A loop cysteine, the second of a Cys-x-x-Cys motif, was the landmark of the site where a nanobody met its target, a RING-type domain-containing protein. All structures and binding outcomes described here were computed, and none was measured.

Target sequence: MLELRPNCEACDKDLPPSATEACICSYECTFCRSCVENVLNNVCPNCGGGFTSRPVRPATAHRQNTSLQHQPASTKRVHTPYTLAELKAFSDSLKDIAPQAR

Starting nanobody: QWQLVESGGGLVQAGGSLRLSCTASGRSDSIIIMGWYRQTAGNEREWVAFILGRYLTEYADSVKGRFTISRDNAKNTVYLQMNSLKPEDTAVYYCARIERWRGGEPEDVYWGQGTPVTVSS

Predicted starting complex, target first:
């Protein structure tokens, strides 16, 4: 099940479940769209993969047992272990290769 | 419109300390990376320190261990704590807002007016 994480790992911006600017990689690492576009260049620092927009989990249960109340968001904040220079170097190594060819 | 206003520069003896401040006014939602550059007469501006968000920092080799960049998001202010100052640190220090970081260099850099720092021997 998709884990809805509370913050951008790079800039620490809050990304509540309703946020439309949250992006995830295939391992669910979470970054805001501004960092993805302007700093990471669509390269996840944790895996090298691309990002997609994070889907929104409904607050209301439109089907039985499916909502933020039944499956709450995570409250655990995660921060990247990499320095800005390391993020840039890793991004530069892969940014010119389409995600599906990486 | 938004602006960057630097303060805290001045004259200090070698070995001393100084704290620079930079306050950003106006739109703050697009300011991901803030930093400091410095410029000596006849030279291009050189990078000193950057901060992304609240925690990710990077320093030029010449200032590592002596300078610390920090950020107070509540005051929309970035600081540069300069310790163990040397005469070669004499420069005009510019606060910088970086909207984009691509390739080997920052892109779309916006500058403040500068605050002069003089380190006497």
């Amino acid at each position: 099940m998709l884990e809805l994480r509370p913050n951008c790992e790079a800039c620490d911006k809050d990304l509540p479940p309703s946020a439309t600017e949250a992006c995830i990689c295939s391992y669910e690492c979470t970054f805001c769209r501004s960092c993805v576009e302007n700093v990471l260049n669509n390269v996840c620092p944790n895996c090298g993969g691309g990002f997609t927009s994070r889907p929104v989990r409904p607050a209301t249960a439109h089907r039985q047992n499916t909502s933020l109340q039944h499956q709450p968001a995570s409250t655990k904040r995660v921060h990247t272990p990499y320095t800005l220079a390391e993020l840039k170097a890793f991004s530069d190594s892969l940014k010119d290769i389409a995600p599906q060819a990486r | 419109q938004w602006q960057l206003v630097e303060s805290g520069g001045g004259l200090v003896q070698a070995g001393g300390s100084l704290r620079l401040s930079c306050t950003a006014s106006g739109r703050s939602d697009s300011i991901i990376i803030m930093g400091w550059y410095r410029q000596t007469a006849g030279n291009e501006r050189e990078w000193v320190a950057f901060i992304l968000g609240r925690y990710l920092t990077e320093y030029a080799d010449s200032v590592k261990g002596r300078f610390t960049i920090s950020r107070d998001n509540a005051k929309n202010t970035v600081y540069l704590q300069m310790n163990s100052l040397k005469p070669e640190d004499t420069a005009v220090y510019y606060c910088a807002r970086i909207e984009r970081w691509r390739g080997g260099e920052p892109e779309d850099v916006y500058w403040g007016q500068g605050t002069p720092v003089t380190v006497s021997s």

Residues were numbered sequentially along each chain, not by an antibody scheme. The cysteine, target Cys11, joined Val39 and Leu84 in a nonpolar patch beneath binder Leu52 of CDR2. Other CDR2 residues reached the neighbouring target loops, while binder Trp101 of CDR3 lay against helical residues. Each variant was made from the reference, the best design up to that point.

## Variant 1: Gly53→Lys

Predicted affinity fell sharply with Gly53→Lys in CDR2, and the starting design remained the reference. The glycine had only grazed target Cys11, and the variant could not be placed reliably on the target. Glycine needs little room and permits unusual backbone angles, so lysine may have crowded the interface or distorted the loop.

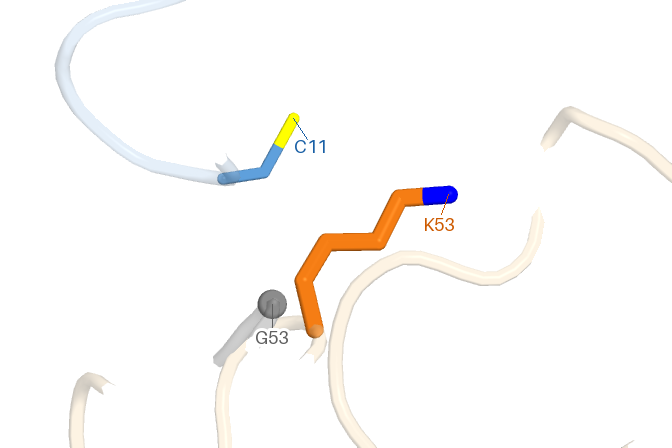
Binder Gly53→Lys beside target Cys11, with the old side chain in gray, the new one in orange and target residues in blue. In every panel, a dashed line is a polar contact in that particular model; the text follows the consensus of the predictions, so the two can differ.

## Variant 2: Glu99→Leu

Glu99→Leu in CDR3 left predicted affinity essentially unchanged and was not kept. Both side chains made only marginal contact with target Asn38, which probably explained the indifference to charge at this position.

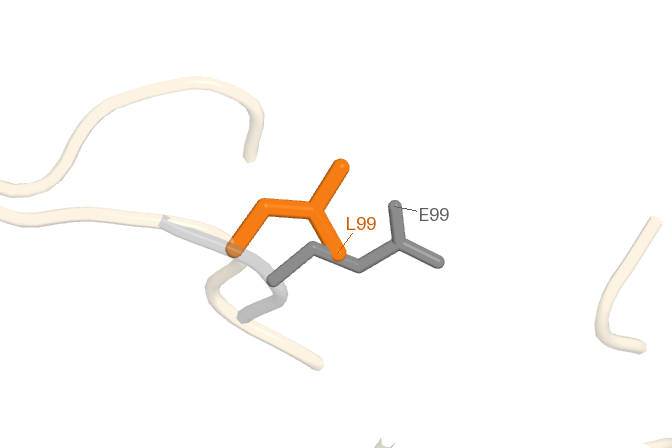
Binder Glu99→Leu, with no target residue near enough to be drawn.

## Variant 3: Ile33→Trp/Leu56→Val

The Ile33→Trp/Leu56→Val variant was predicted to bind far more weakly and was discarded. Binder Ile33 in CDR1 had skimmed target Val39, and binder Leu56 in CDR2 had rested against target Ala10 and Thr80. No dependable binding mode emerged afterwards. Tryptophan may have been too bulky, or valine too short to reach the target loops, but the effects could not be separated.

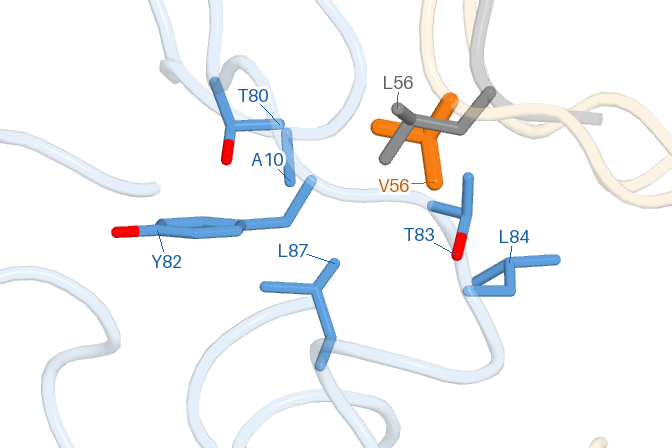
Binder Leu56→Val among target Ala10, Thr80, Tyr82, Thr83, Leu84 and Leu87.

## Variant 4: Arg102→Glu/Gly104→Leu

With Arg102→Glu/Gly104→Leu in CDR3, predicted affinity rose, and this variant became the reference. Binder position 102 traded faint contact with target Glu37 and Asn41 for faint contact with Lys88. Binder Gly104 had brushed target Asp92, whereas the leucine found no lasting partner.

The new contacts appeared elsewhere: binder Trp101 now packed against target Val39, and both it and binder Glu58 hydrogen-bonded to the backbone of target Leu84. The pair may have settled the loop into a better position, although neither replacement could be credited alone.

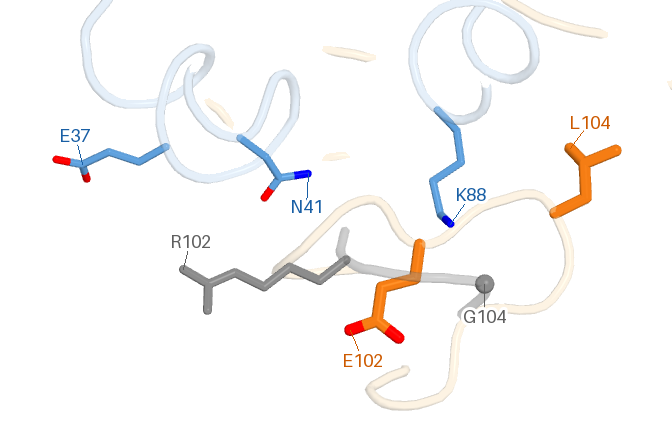
Binder Arg102→Glu/Gly104→Leu with target Glu37, Asn41 and Lys88.

## Variant 5: Arg54→Tyr/Trp101→Arg

Computed binding went down steeply with Arg54→Tyr/Trp101→Arg, so the reference stood. In CDR2, Arg54 had formed salt bridges with target Asp12 and Asp14. In CDR3, Trp101 had covered target Val39, Leu84 and Lys88 while sharing a backbone hydrogen bond with Asn38. The variant had no well-defined position on the target. Tyrosine could not supply the charge pairing, and arginine probably suited a nonpolar surface bordered by lysine poorly; either could have been responsible.

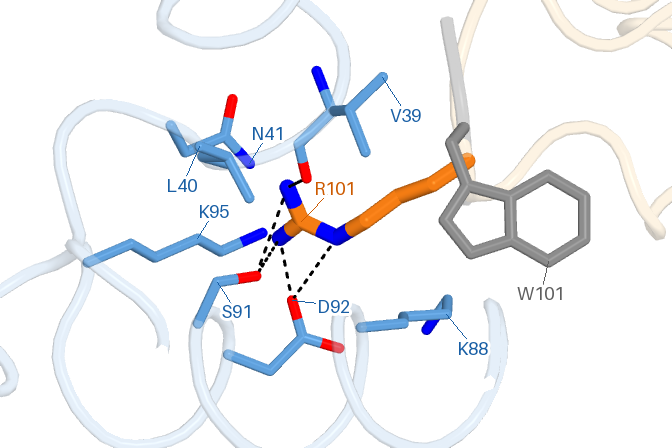
Binder Trp101→Arg with target Val39, Leu40, Asn41, Lys88, Ser91, Asp92 and Lys95.

## Variant 6: Ile33→Gln/Leu52→Gln

After Ile33→Gln/Leu52→Gln, predicted affinity decreased greatly, and both replacements were dropped. Binder Leu52 had nestled among target Ala10, Cys11, Cys35, Val39 and Leu84, with binder Ile33 at the rim of that patch. No credible complex was obtained for the variant. Burying a polar amide among nonpolar side chains is costly, which pointed to position 52 without excluding position 33.

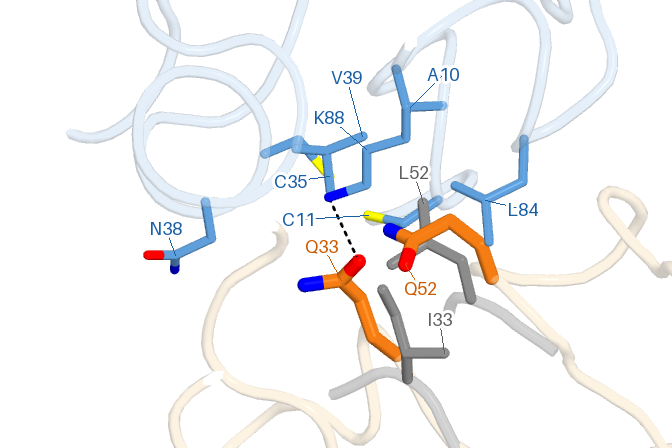
Binder Ile33→Gln/Leu52→Gln with target Ala10, Cys11, Cys35, Asn38, Val39, Leu84 and Lys88.

## Variant 7: Ile31→Ala

The nanobody carrying Ile31→Ala in CDR1 was predicted to bind more tightly and became the reference. The isoleucine had made no consistent contact, whereas alanine sat against target Cys11. Binder Leu56 also gained packing against target Ala10. The smaller side chain presumably let CDR1 approach the cysteine loop more closely.

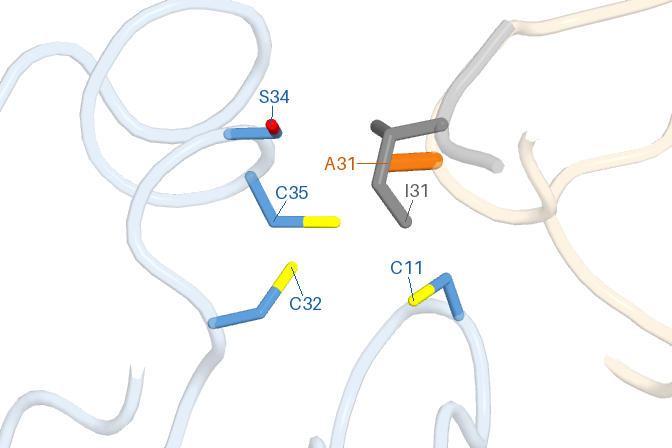
Binder Ile31→Ala with target Cys11, Cys32, Ser34 and Cys35.

## Variant 8: Leu52→Ile

Leu52→Ile produced a large fall in predicted affinity, and leucine was retained. Isoleucine still met target Cys11, Val39 and Leu84 but no longer reached Ala10 or Cys35. Binder Trp101 lost its hydrogen bond to the backbone of target Leu84, and a new one from binder Tyr55 to the backbone of target Thr80 did not compensate. Because the isomers differ only in branching, the patch appeared to select for shape as well as hydrophobicity.

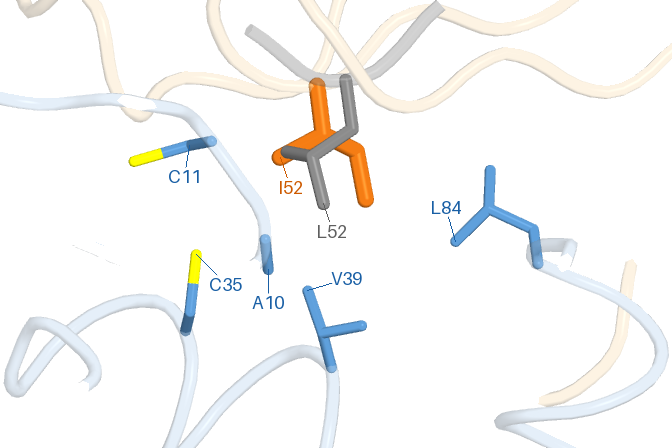
Binder Leu52→Ile with target Ala10, Cys11, Cys35, Val39 and Leu84.

## Variant 9: Tyr55→His/Glu102→Lys

Tyr55→His/Glu102→Lys was predicted to bind worse and was set aside. Binder Tyr55 in CDR2 had leaned on target Asp12 and His79, contacts that histidine did not sustain. Lysine at binder position 102 stayed at the fringe of target Lys88, and binder Trp101 again lost its hydrogen bond to target Leu84. The smaller ring, the like charges or both may have contributed.

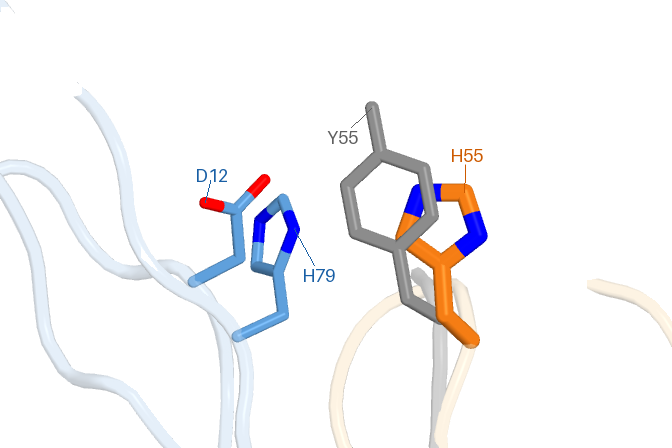
Binder Tyr55→His with target Asp12 and His79.

## Variant 10: Ala31→Pro

Predicted affinity decreased with Ala31→Pro, so alanine stayed. Proline gave up the contact with target Cys11, while binder Leu52 parted from target Cys35 and binder Leu56 from target Ala10. Its constrained backbone may have reshaped CDR1 and disturbed the seating of CDR2.

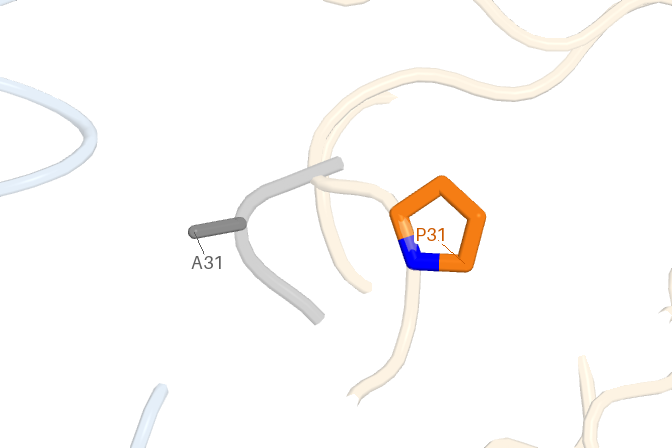
Binder Ala31→Pro, with the old binder superimposed on the new pose and no target residue near enough to be drawn.

## Variant 11: Ala31→Ile/Gly103→Tyr

For Ala31→Ile/Gly103→Tyr, computed binding went down, leaving the reference in place. Restoring isoleucine removed the packing against target Cys11. In CDR3, Gly103 had lightly touched target Lys88, and tyrosine held no stable contact. Binder Glu102 gained a salt bridge with target Lys95, but binder Glu58 lost its hydrogen bond to the backbone of target Ala85. The result agreed with variant 7, though the tyrosine's share was unknown.

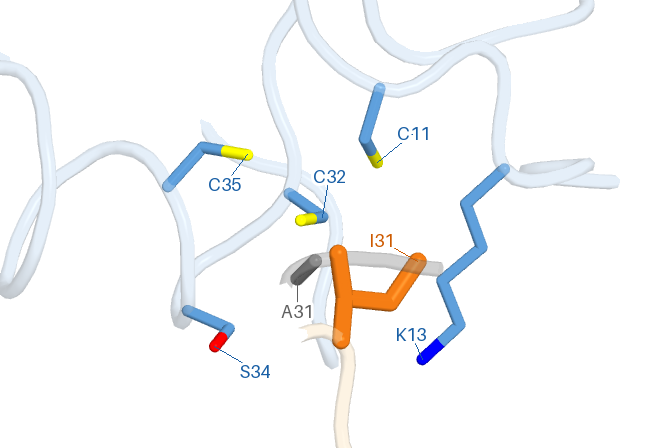
Binder Ala31→Ile with target Cys11, Lys13, Cys32, Ser34 and Cys35.

## Variant 12: Glu58→Trp/Glu102→Tyr

Glu58→Trp/Glu102→Tyr was predicted to bind about as well as the reference and was not adopted. In CDR2, tryptophan preserved the packing against target Leu84 and Ala85 but lacked the glutamate's hydrogen bonds to their backbone and to Thr83. Meanwhile, binder Tyr102 settled against target Asn38 and Asn41, and the backbone of binder Gly103 hydrogen-bonded to target Asp92. Gains and losses may have cancelled.

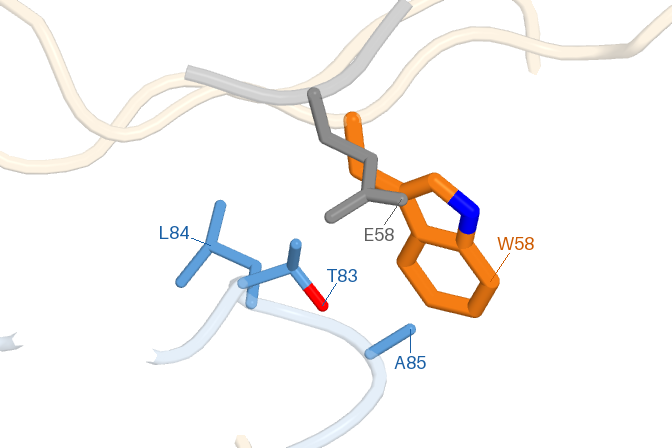
Binder Glu58→Trp with target Thr83, Leu84 and Ala85.

## Variant 13: Ala31→Ile/Ile33→Leu

Predicted affinity fell with the CDR1 pair Ala31→Ile/Ile33→Leu, which was rejected. Binder position 31 again lost target Cys11, and position 33, formerly in slight contact with target Val39 and Leu84, grazed only the latter. Binder Trp101 lost its hydrogen bond to target Leu84, although binder Tyr55 gained one to target Thr80 and binder Glu102 paired with target Lys95. Given variant 7, isoleucine at position 31 was a likely contributor.

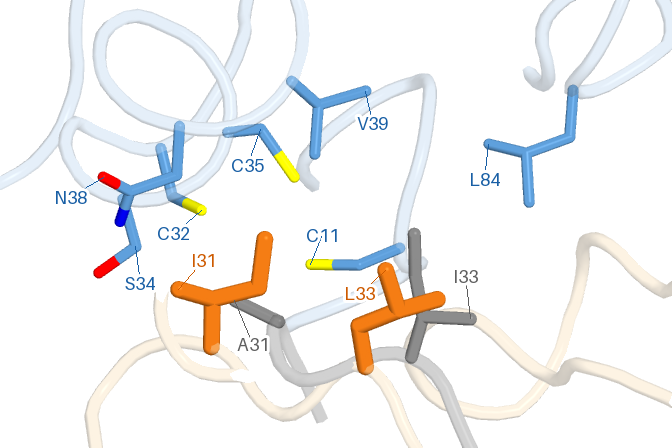
Binder Ala31→Ile/Ile33→Leu with target Cys11, Cys32, Ser34, Cys35, Asn38, Val39 and Leu84.

## Variant 14: Leu52→Tyr/Glu58→Leu

The Leu52→Tyr/Glu58→Leu variant was predicted to bind much worse and went no further. Binder Leu52 had filled the patch around target Cys11, and binder Glu58 had hydrogen-bonded to target Thr83, Leu84 and Ala85. The new complex was too uncertain for contacts to be assigned. Since variant 12 had tolerated losing the glutamate, albeit alongside another change, an oversized tyrosine at position 52 was the likelier cause.

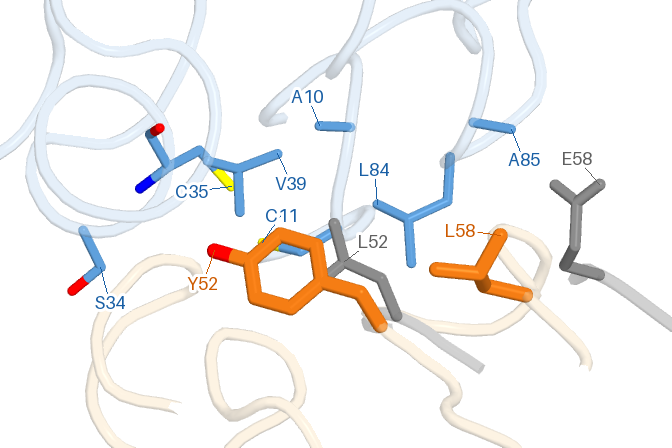
Binder Leu52→Tyr/Glu58→Leu with target Ala10, Cys11, Ser34, Cys35, Val39, Leu84 and Ala85.

## Variant 15: Ser28→Ile/Tyr55→Phe

Predicted affinity increased with Ser28→Ile/Tyr55→Phe, and both replacements entered the reference. Position 28 in CDR1 had no persistent target contact before or after, and binder Phe55 lay against target Asp12 and His79 as tyrosine had, suggesting that the hydroxyl was dispensable. Binder Asp29 gained a salt bridge with target Lys13, while binder Leu56 left target Ala10. The salt bridge may have helped, but contacts at the replaced positions did not explain the gain.

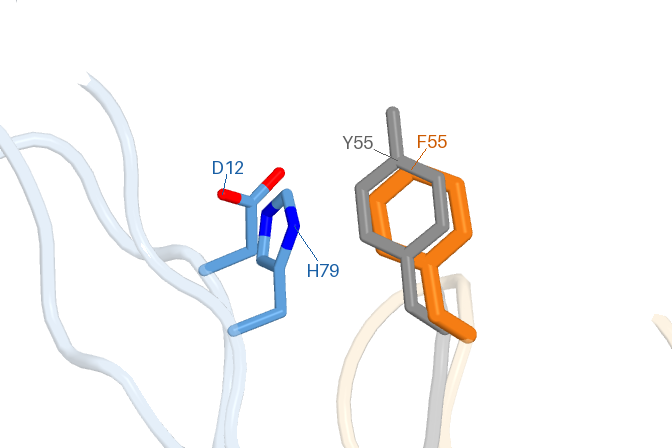
Binder Tyr55→Phe with target Asp12 and His79.

## Variant 16: Trp101→Asp

With Trp101→Asp, computed binding went down drastically, and tryptophan was kept. Aspartate merely brushed target Asn38, Val39 and Lys88, without the indole's packing or the hydrogen bonds to Asn38 and Leu84. Binder Asp29 lost its salt bridge and binder Glu58 its hydrogen bond to target Ala85, although binder Leu56 regained target Ala10. A short, charged side chain probably could not cover this largely nonpolar surface.

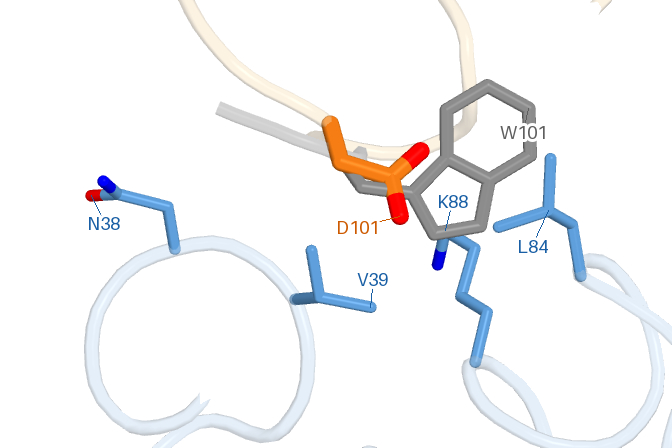
Binder Trp101→Asp with target Asn38, Val39, Leu84 and Lys88.

## The final design and the target's preferences

Variant 15 was the best design overall, differing from the start by Ser28→Ile/Ile31→Ala/Tyr55→Phe/Arg102→Glu/Gly104→Leu. It was predicted to bind far more tightly than the starting nanobody, with moderate confidence in the modelled interface.

Final nanobody: QWQLVESGGGLVQAGGSLRLSCTASGRIDSAIIMGWYRQTAGNEREWVAFILGRFLTEYADSVKGRFTISRDNAKNTVYLQMNSLKPEDTAVYYCARIERWEGLEPEDVYWGQGTPVTVSS

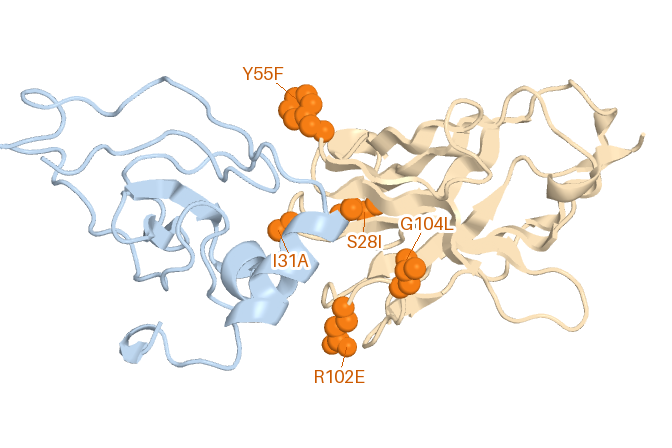
The whole final complex, with the target in pale blue, the binder in pale orange and side chains that differ from the start as orange spheres.

The predictions favored a binder with two nonpolar anchors: leucine at position 52, fitted to the patch around target Cys11, and tryptophan at position 101, spread over target Val39, Leu84 and Lys88. They also favored a small alanine at binder position 31 and, less certainly, a phenyl ring at 55 against target Asp12 and His79. Binder Arg54, Asp29 and Glu58 supplied surrounding salt bridges and hydrogen bonds, and Leu56 added packing, though none was tested alone.

The clearest choices to avoid in the binder, by the same predictions, were isoleucine at 52, lysine in place of Gly53, aspartate at 101, and isoleucine or proline at 31. Paired replacements further cautioned against polar or bulky side chains at 52 and a positive charge at 101.